Designing a minibinder against a Herbaspirillum response regulatory domain-containing protein

Target sequence: MVQSQQLPRILIIDADLDAIETARFALWRSHLSCRIEWFDDAELANASLLTQALCQLRDQPTLILLDPRNFRGTEGYELLRTLCVYPQLAQIPLVLFTASPISSDFAAEQDNRIWYAAKPARPADYMELVTRCVQQRLKQPEMH

Starting binder sequence: MRRRRAFWREFRRLARRAFRELERRSGSSYVSDPEHGHGAQVLSEAFYIPELEEQFERLLERYA

The two are predicted to dock like this:
């Protein structure tokens, strides 16, 4: 039986549970049909993404929303490095929420698939940003 | 300042209520595994509740 229910998967990785809930609410009110997955633990997200990609266990996320800043130790950096250096993951579109001081060589190497954005302080502004980023990716059926 | 804090408090309350109400109303259409800081959810048209969206829109208008 053909499964026509492979909805696009939107992955939210953020140490701040309020930010996760805000992004989930934005997607709920946008009327999008999608799968949402979230992690507030960067090490778990890193292991999960690598295992899924290397073992071909699941389709790749359509988009990742990542705020790497508030995780313990260097775990946010390690996840970002994984998303940039492993070929199985390096093509996944990524919205990177950072205060531009992290304009590192990661940014220079991945300029056309990584969107850099300051995380808005107001929830309505953050929700609008999340909605637009997701809608743009879901409305690009001719990606080549 | 008090106005911004009240907005955030009300917003978070509505968001959590929306997800709890949708899980309760939709039965098995909402799937979550949240116990370890990891979870998943499927959104569909059955997830949409117009009354909650209207409450959110009024919240935005009140604090605009």
């Amino acid at each position: 039986m053909v499964q026509s229910q492979q909805l696009p998967r939107i992955l939210i990785i953020d140490a701040d549970l309020d930010a996760i809930e805000t992004a989930r609410f934005a997607l709920w009110r946008s009327h999008l049909s999608c799968r949402i997955e979230w992690f507030d633990d960067a090490e778990l997200a890193n292991a999960s993404l690598l295992t899924q990609a290397l073992c071909q266990l699941r389709d790749q996320p359509t988009l990742i929303l990542l705020d790497p800043r508030n995780f313990r130790g260097t775990e946010g950096y390690e996840l970002l490095r994984t998303l940039c250096v492993y070929p199985q993951l390096a093509q996944i579109p990524l919205v990177l929420f950072t205060a531009s001081p992290i304009s590192s060589d990661f940014a220079a190497e991945q300029d056309n698939r990584i969107w850099y954005a300051a995380k808005p302080a107001r929830p309505a502004d953050y929700m609008e940003l999340v909605t637009r980023c997701v809608q743009q990716r879901l409305k690009q059926p001719e990606m080549h | 300042m008090r106005r911004r804090r009240a907005f955030w408090r009300e917003f978070r309350r509505l968001a959590r209520r929306a997800f709890r109400e949708l899980e309760r109303r939709s039965g098995s259409s909402y799937v979550s595994d949240p116990e370890h800081g990891h979870g998943a959810q499927v959104l569909s048209e059955a997830f949409y509740i117009p009354e909650l969206e209207e409450q959110f829109e009024r919240l935005l208008e009140r604090y605009a």

All structures and outcomes here are computed rather than measured, with each design judged at its predicted interface.

1. What does Ala40→Phe do in the binder's second strand? Prediction: it scores about level with the starting design, which remains the current lead. Alanine only grazes the target's Ile36, Glu37 and Trp38, while the ring rests against Arg35 and Glu37. These charged neighbours may offer little reward for a hydrophobic group.

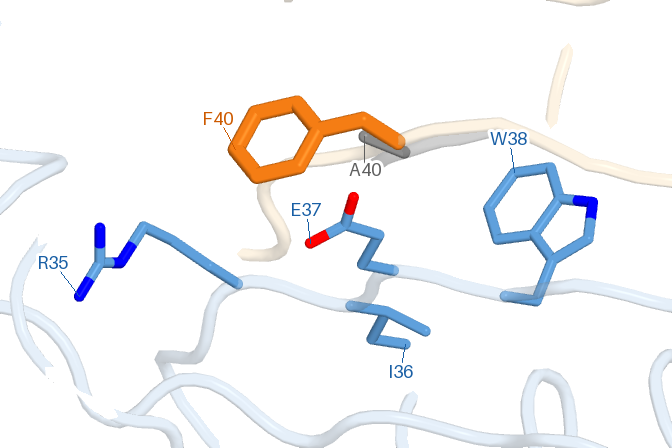
Ala40→Phe beside target Arg35, Ile36, Glu37 and Trp38, with the old side chain gray, the new one orange and target residues blue. The close-ups each come from a single predicted structure, whose polar contacts are dashed; the discussion ignores those that don't recur across predictions.

2. How does Trp8→Tyr fare in the binder's first helix? Prediction: binding is essentially unchanged, and Trp8 stays. Tyrosine keeps the contact with target Pro123 and adds one with Asp18, so either aromatic ring seems adequate here.

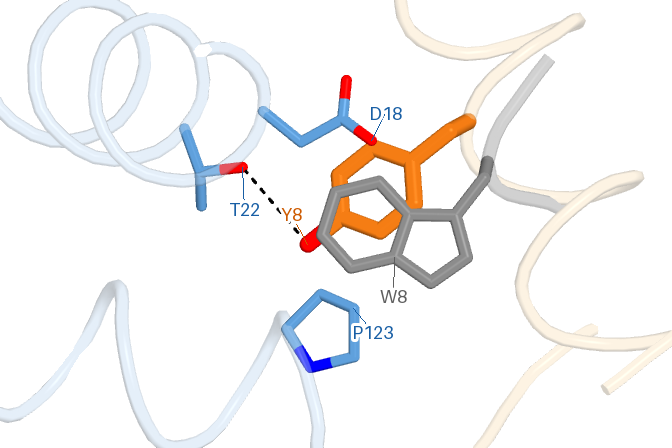
Trp8→Tyr near target Asp18, Thr22 and Pro123, with the old binder laid onto the new pose.

3. What follows from Arg16→Tyr/Phe19→Leu/Leu52→Ile, spread over both binder helices? Prediction: this is a poorer binder, and the changes are dropped. It cannot be placed reliably on the target, so its contacts are unknown. Phe19 lay against target Arg24 and Phe25, whereas the other two only brushed the surface, making the lost ring a plausible but unproven cause.

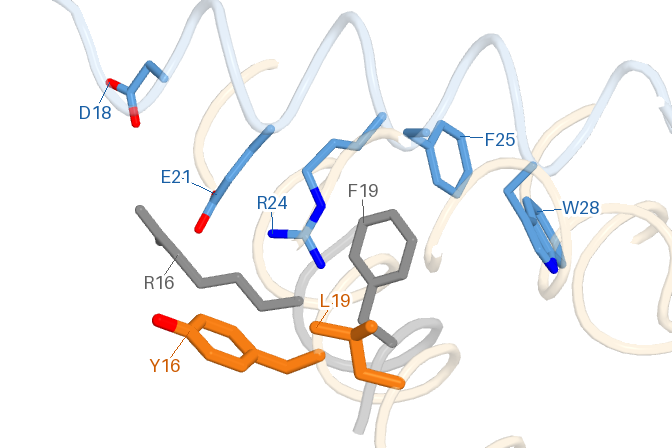
Phe19→Leu and Arg16→Tyr near target Glu21, Arg24 and Phe25, with the variant laid onto the earlier design's pose.

4. What about Leu43→Met, in the binder's second strand? Prediction: binding improves, and this design becomes the current lead. Both residues form a backbone hydrogen bond with target Cys34 and nestle against Trp28, Cys34 and Ile36. Methionine touches Arg24 in place of Leu27, and its flexible, unbranched chain may fit this largely hydrophobic site more comfortably.

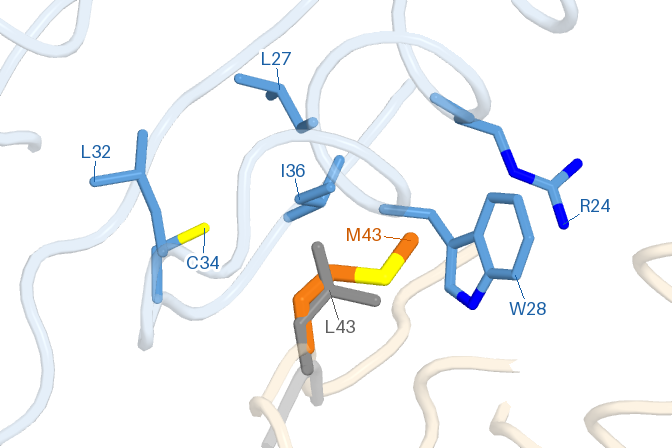
Leu43→Met among target Arg24, Leu27, Trp28, Cys34 and Ile36.

5. How does the binder's first helix respond to Phe7→Arg? Prediction: the change is expected to hurt, so Phe7 stays. The phenyl ring covers target Pro123, a favorable pairing of nonpolar surfaces, while the arginine design has no dependable modelled pose. Losing that cover, and bringing a positive charge near target Arg122, could both contribute.

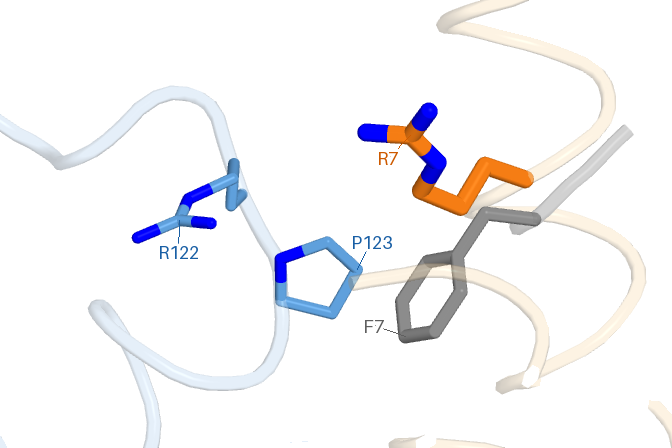
Phe7→Arg beside target Arg122 and Pro123.

6. And Arg4→Asp, near the start of the same helix? Prediction: it scores above the current lead and replaces it. Arginine only skims target Ala121, and aspartate makes no lasting contact, so direct contacts do not explain the gain. A negative charge may better suit nearby target Arg122, or steady the beginning of this arginine-rich helix.

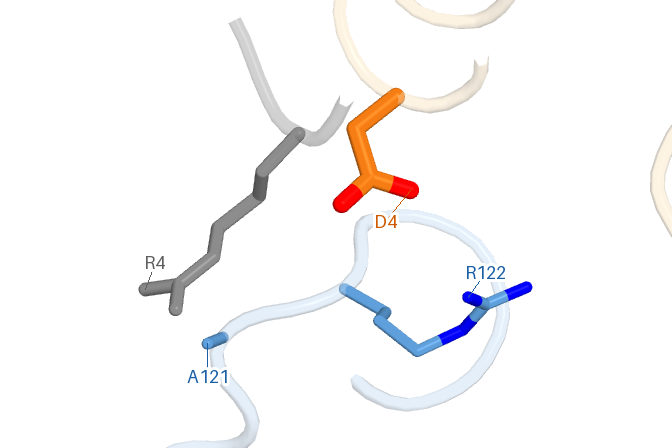
Arg4→Asp near target Ala121 and Arg122.

7. What comes of Arg12→His/Ala40→Glu/Tyr48→Phe, in the binder's first helix, second strand and following loop? Prediction: this is a better binder, and all three changes carry forward. His12 trades a salt bridge with target Asp18 for hydrogen bonds and packing with Asp18 and Glu21. Glu40 forms salt bridges with target Arg35 and Arg58, despite lying near the like-charged Glu37. Phe48 keeps target Trp28 and His31 and adds Arg29. The charge pairing is an appealing explanation, but no single change can be credited.

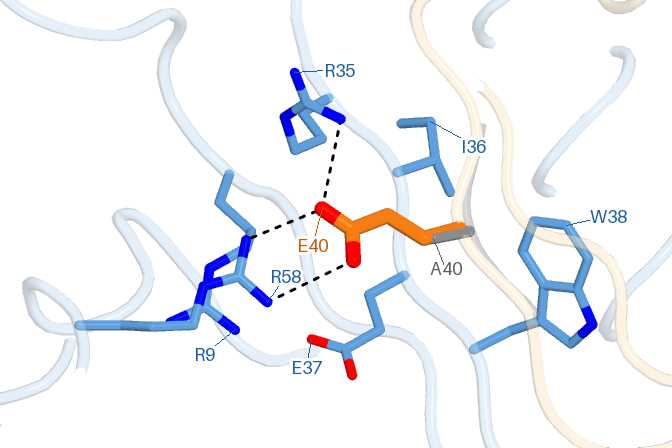
Ala40→Glu near target Arg35, Glu37 and Arg58.

8. Where does Leu14→Ser/Ala15→Leu/Phe56→Tyr, across the binder's helices, leave the design? Prediction: it scores far below the current lead and is discarded. Ser14 loses a light touch on target Phe25. Leu15 meets target Glu21 and Phe25 as alanine did, and Tyr56 keeps Phe25, Arg29 and Met127. Salt bridges from binder Arg3 and Arg16 also disappear. Crowding at position 15 or a helix weakened by serine might matter, but the causes cannot be separated.

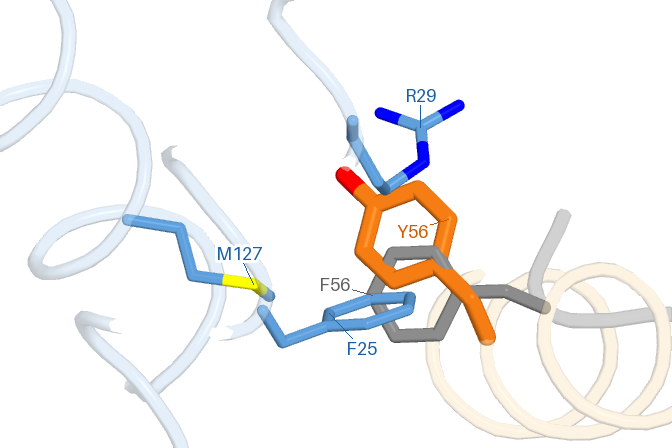
Phe56→Tyr beside target Phe25, Arg29 and Met127.

9. What is the effect of Phe19→Leu/Leu22→Ile/Ser44→Ala, in the binder's first helix and the loop after its second strand? Prediction: binding is impaired, and the current lead stands. Leu19 retains target Arg24 but loses Glu21 and Phe25. Ile22 sits more closely against target Trp28, and Ala44, like serine, hardly reaches Leu32 and Ser33. As in design 3, suspicion falls on the missing ring at position 19, though it does not change alone.

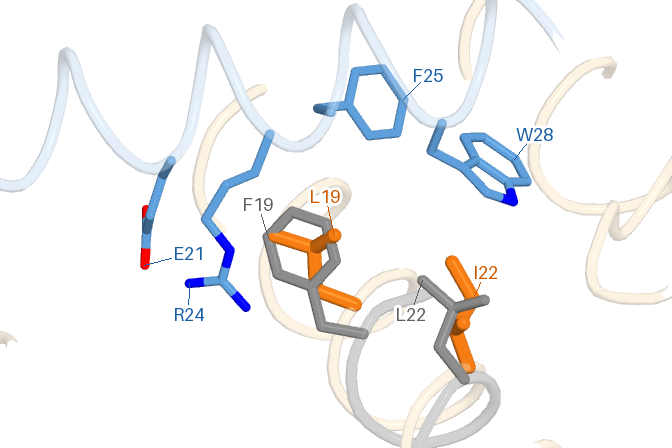
Phe19→Leu and Leu22→Ile beside target Glu21, Arg24, Phe25 and Trp28.

10. How does His12→Arg/Gly37→Ile/Glu45→Pro compare, altering the binder's first helix, second strand and following loop? Prediction: there is no clear difference, and nothing is kept. Arg12 regains its salt bridge with target Asp18 but gives up Glu21. Ile37 preserves the backbone pairing with target Asp40 and adds packing there. Pro45 loses a hydrogen bond to target His31 while touching His31 and Ser33. Gains and losses may cancel, or each may be small.

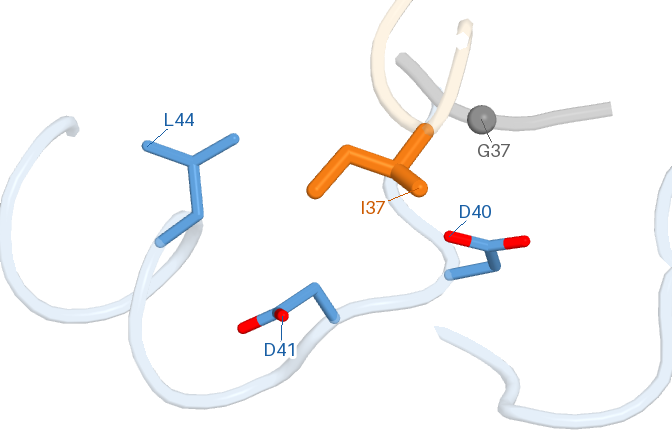
Gly37→Ile near target Asp40, Asp41 and Leu44.

11. What does Met43→Leu do in the binder's second strand? Prediction: it makes a much poorer binder, so Met43 stays. Leucine again contacts target Leu27 instead of Arg24, with the Cys34 backbone bond intact. Elsewhere, binder Arg16 loses its salt bridge with target Glu21, and binder Leu52 slips off Trp28. This isolated reversal supports design 4 and suggests that the fit here influences how the helices sit.

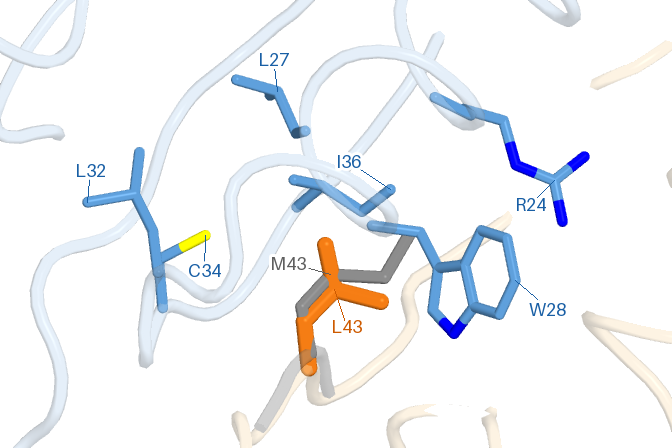
Met43→Leu among target Arg24, Leu27, Trp28, Cys34 and Ile36.

12. What happens with Phe11→Leu/Ala15→Ser/Glu35→Asp, in the binder's first helix and the loop before its second strand? Prediction: the set is expected to hurt badly, and it is dropped. Leu11 keeps target Thr22 and Phe25 but no longer reaches Glu21. Ser15 adds a hydrogen bond to target Glu21, while binder His12 loses one to Asp18. Position 35 makes no persistent contact either way. A smaller side chain and a polar one beside target Phe25 may together weaken the hydrophobic packing.

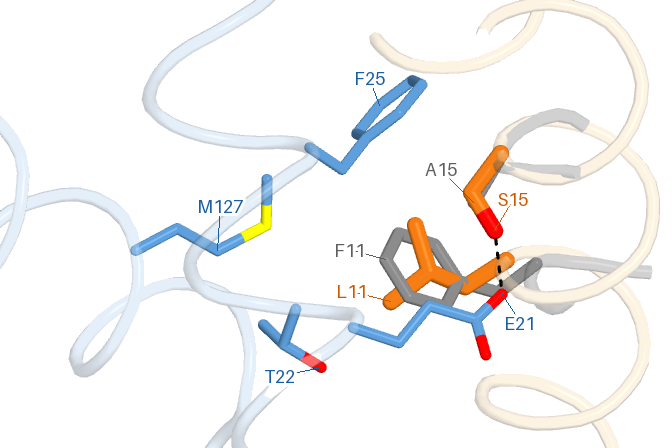
Phe11→Leu and Ala15→Ser near target Glu21, Thr22 and Phe25.

13. How does Ala18→Leu/Glu45→Lys/Phe56→Tyr fare, changing both binder helices and the loop after the second strand? Prediction: binding improves, making this the current lead. Leu18 spans target Phe25 and Trp28, where alanine reached only Trp28, and binder Phe11 and Leu14 gain contacts with target Met127 and Phe25, respectively. Lys45 gives up the hydrogen bond to target His31, and Tyr56 keeps its predecessor's partners. Fuller hydrophobic packing is a likely, though unisolated, reason. Tyr56 also appears in design 8, so it evidently does not decide the outcome alone.

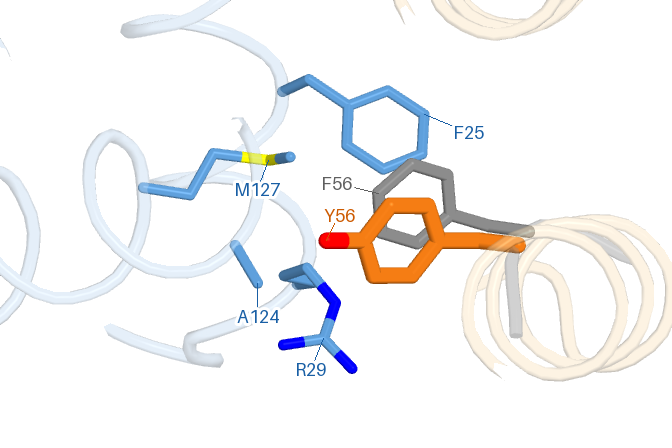
Phe56→Tyr near target Phe25, Arg29, Ala124 and Met127.

14. What results from Phe19→Thr/Glu40→Tyr/Glu53→Arg, in the binder's helices and second strand? Prediction: binding is severely impaired, and none of the changes survives. No trustworthy pose emerges. The design removes the ring that lay on target Glu21, Arg24 and Phe25, along with the glutamates that paired with Arg35, Arg58 and Arg29. Arg53 might also repel target Arg29, but the blame cannot be apportioned.

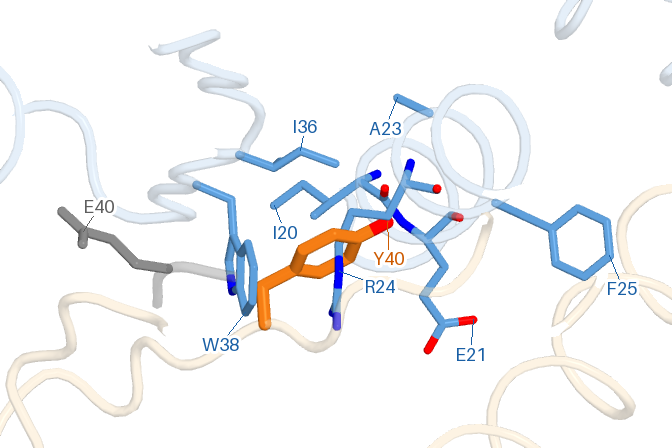
Glu40→Tyr, with the variant laid onto the earlier design's pose and target residues including Arg24, Phe25, Ile36 and Trp38 drawn.

15. What about Lys45→His, in the loop after the binder's second strand? Prediction: it scores below the current lead, so Lys45 remains. Histidine settles against target His31, which lysine only brushes. The contacts do not account for the decline, and closer contact need not mean better predicted binding.

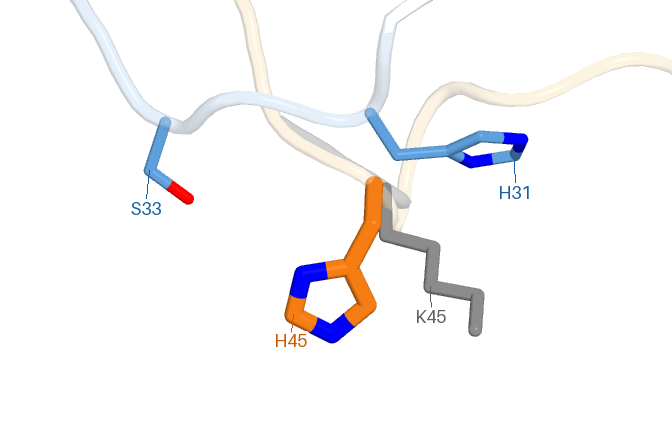
Lys45→His near target His31 and Ser33.

16. What does Leu52→Phe do in the binder's second helix? Prediction: it is expected to help, and this design takes over as the current lead. Leucine scarcely reaches target Trp28, while phenylalanine packs against it. The broader aromatic surface probably covers the indole better, even though binder Leu22 loses its own contact there.

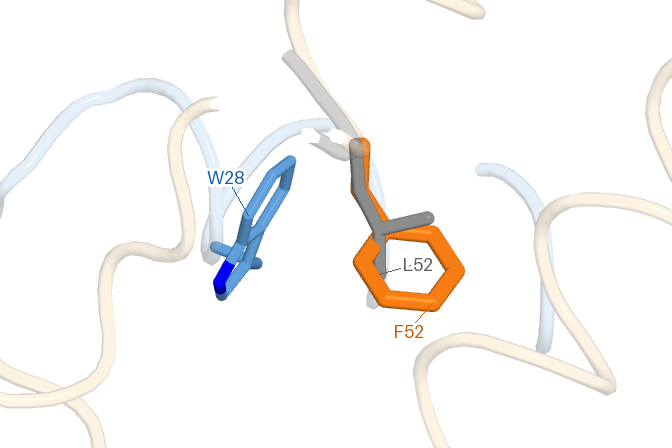
Leu52→Phe beside target Trp28.

17. How does Gln41→Met fare in the binder's second strand? Prediction: binding is much the same, and Gln41 is retained. Methionine loses the hydrogen bond to target Arg24 but keeps the backbone pairing with Ile36 and the packing on Trp38. Those shared features seem to matter more than the polar tip.

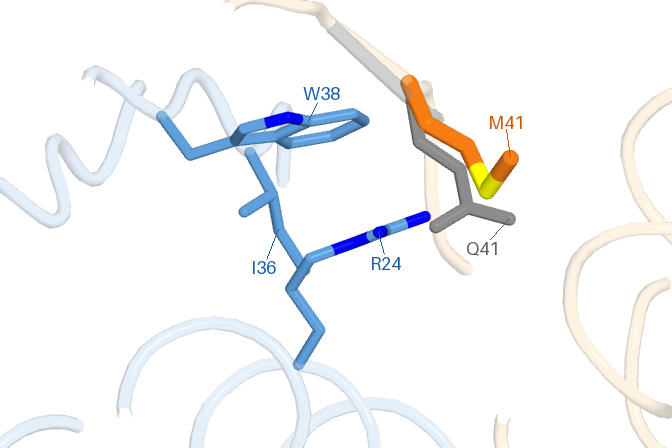
Gln41→Met beside target Arg24, Ile36 and Trp38.

18. And Val42→Ile, next along that strand? Prediction: it scores about even with the current lead and is not adopted. Valine lightly touches target Ser4, Leu7, Cys34 and Arg35, while isoleucine leans on Arg35. One extra carbon against a charged residue apparently adds little.

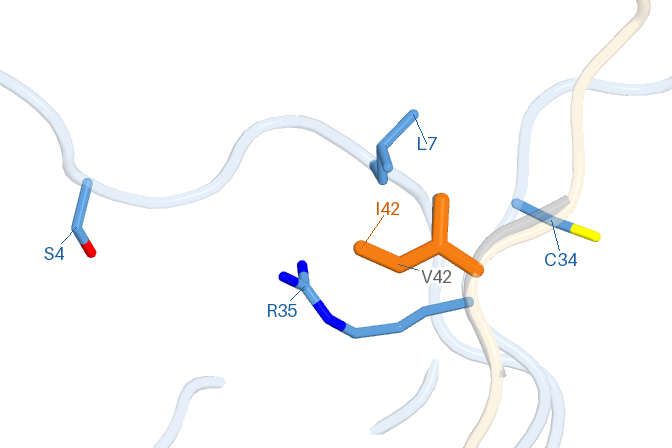
Val42→Ile near target Ser4, Leu7, Cys34 and Arg35.

19. What does Met43→Leu do in this version of the binder's strand? Prediction: it is a poorer binder, and Met43 is kept. Leucine adds contacts with target Leu27 and Cys34, but binder His38 and Ser44 lose their packing on target Leu44 and Ser33, respectively. Methionine is favored even though it no longer touches target Arg24, which points to overall fit rather than that particular contact.

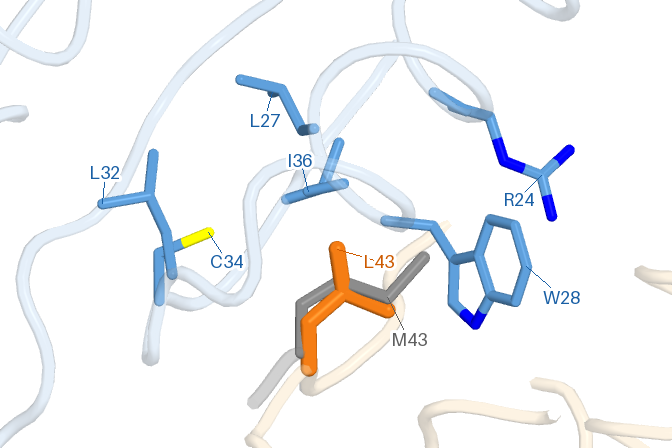
Met43→Leu among target Leu27, Trp28, Cys34 and Ile36.

The best binder overall is design 16, which scores far above the start and has a confidently predicted interface. It carries Arg4→Asp/Arg12→His/Ala18→Leu/Ala40→Glu/Leu43→Met/Glu45→Lys/Tyr48→Phe/Leu52→Phe/Phe56→Tyr.

Final binder sequence: MRRDRAFWREFHRLARRLFRELERRSGSSYVSDPEHGHGEQVMSKAFFIPEFEEQYERLLERYA

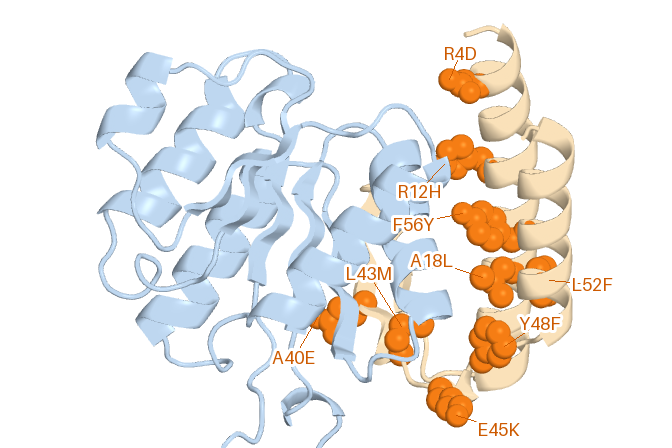
The final complex, with the target pale blue, the binder pale orange and side chains that differ from the start as orange spheres.

What does this target want from a binder? The predictions favor hydrophobic cover over its Phe25 and Trp28. Binder Phe11, Leu14, Ala15, Leu18, Phe19 and Tyr56 surround the first, while Leu18, Met43, Phe48 and Phe52 meet the second. Single changes support methionine over leucine at binder position 43, phenylalanine at 52, and aromatic rings at 7 and 8 over target Pro123.

The predictions also favor a binder strand whose backbone pairs, through positions 37, 39, 41 and 43, with target Asp40, Trp38, Ile36 and Cys34. Around it, the best design matches charges: binder Glu40 faces target Arg35 and Arg58, and binder Glu53 and Glu57 face Arg29. Aspartate is preferred to arginine at binder position 4, even without steady contact.

The binder changes to avoid, by these predictions, are arginine at 7, leucine at 43 and histidine at 45. Shrinking Phe11 or Phe19, replacing Ala15, or removing the glutamates at 40 and 53 also looks risky, although that evidence comes only from combined changes.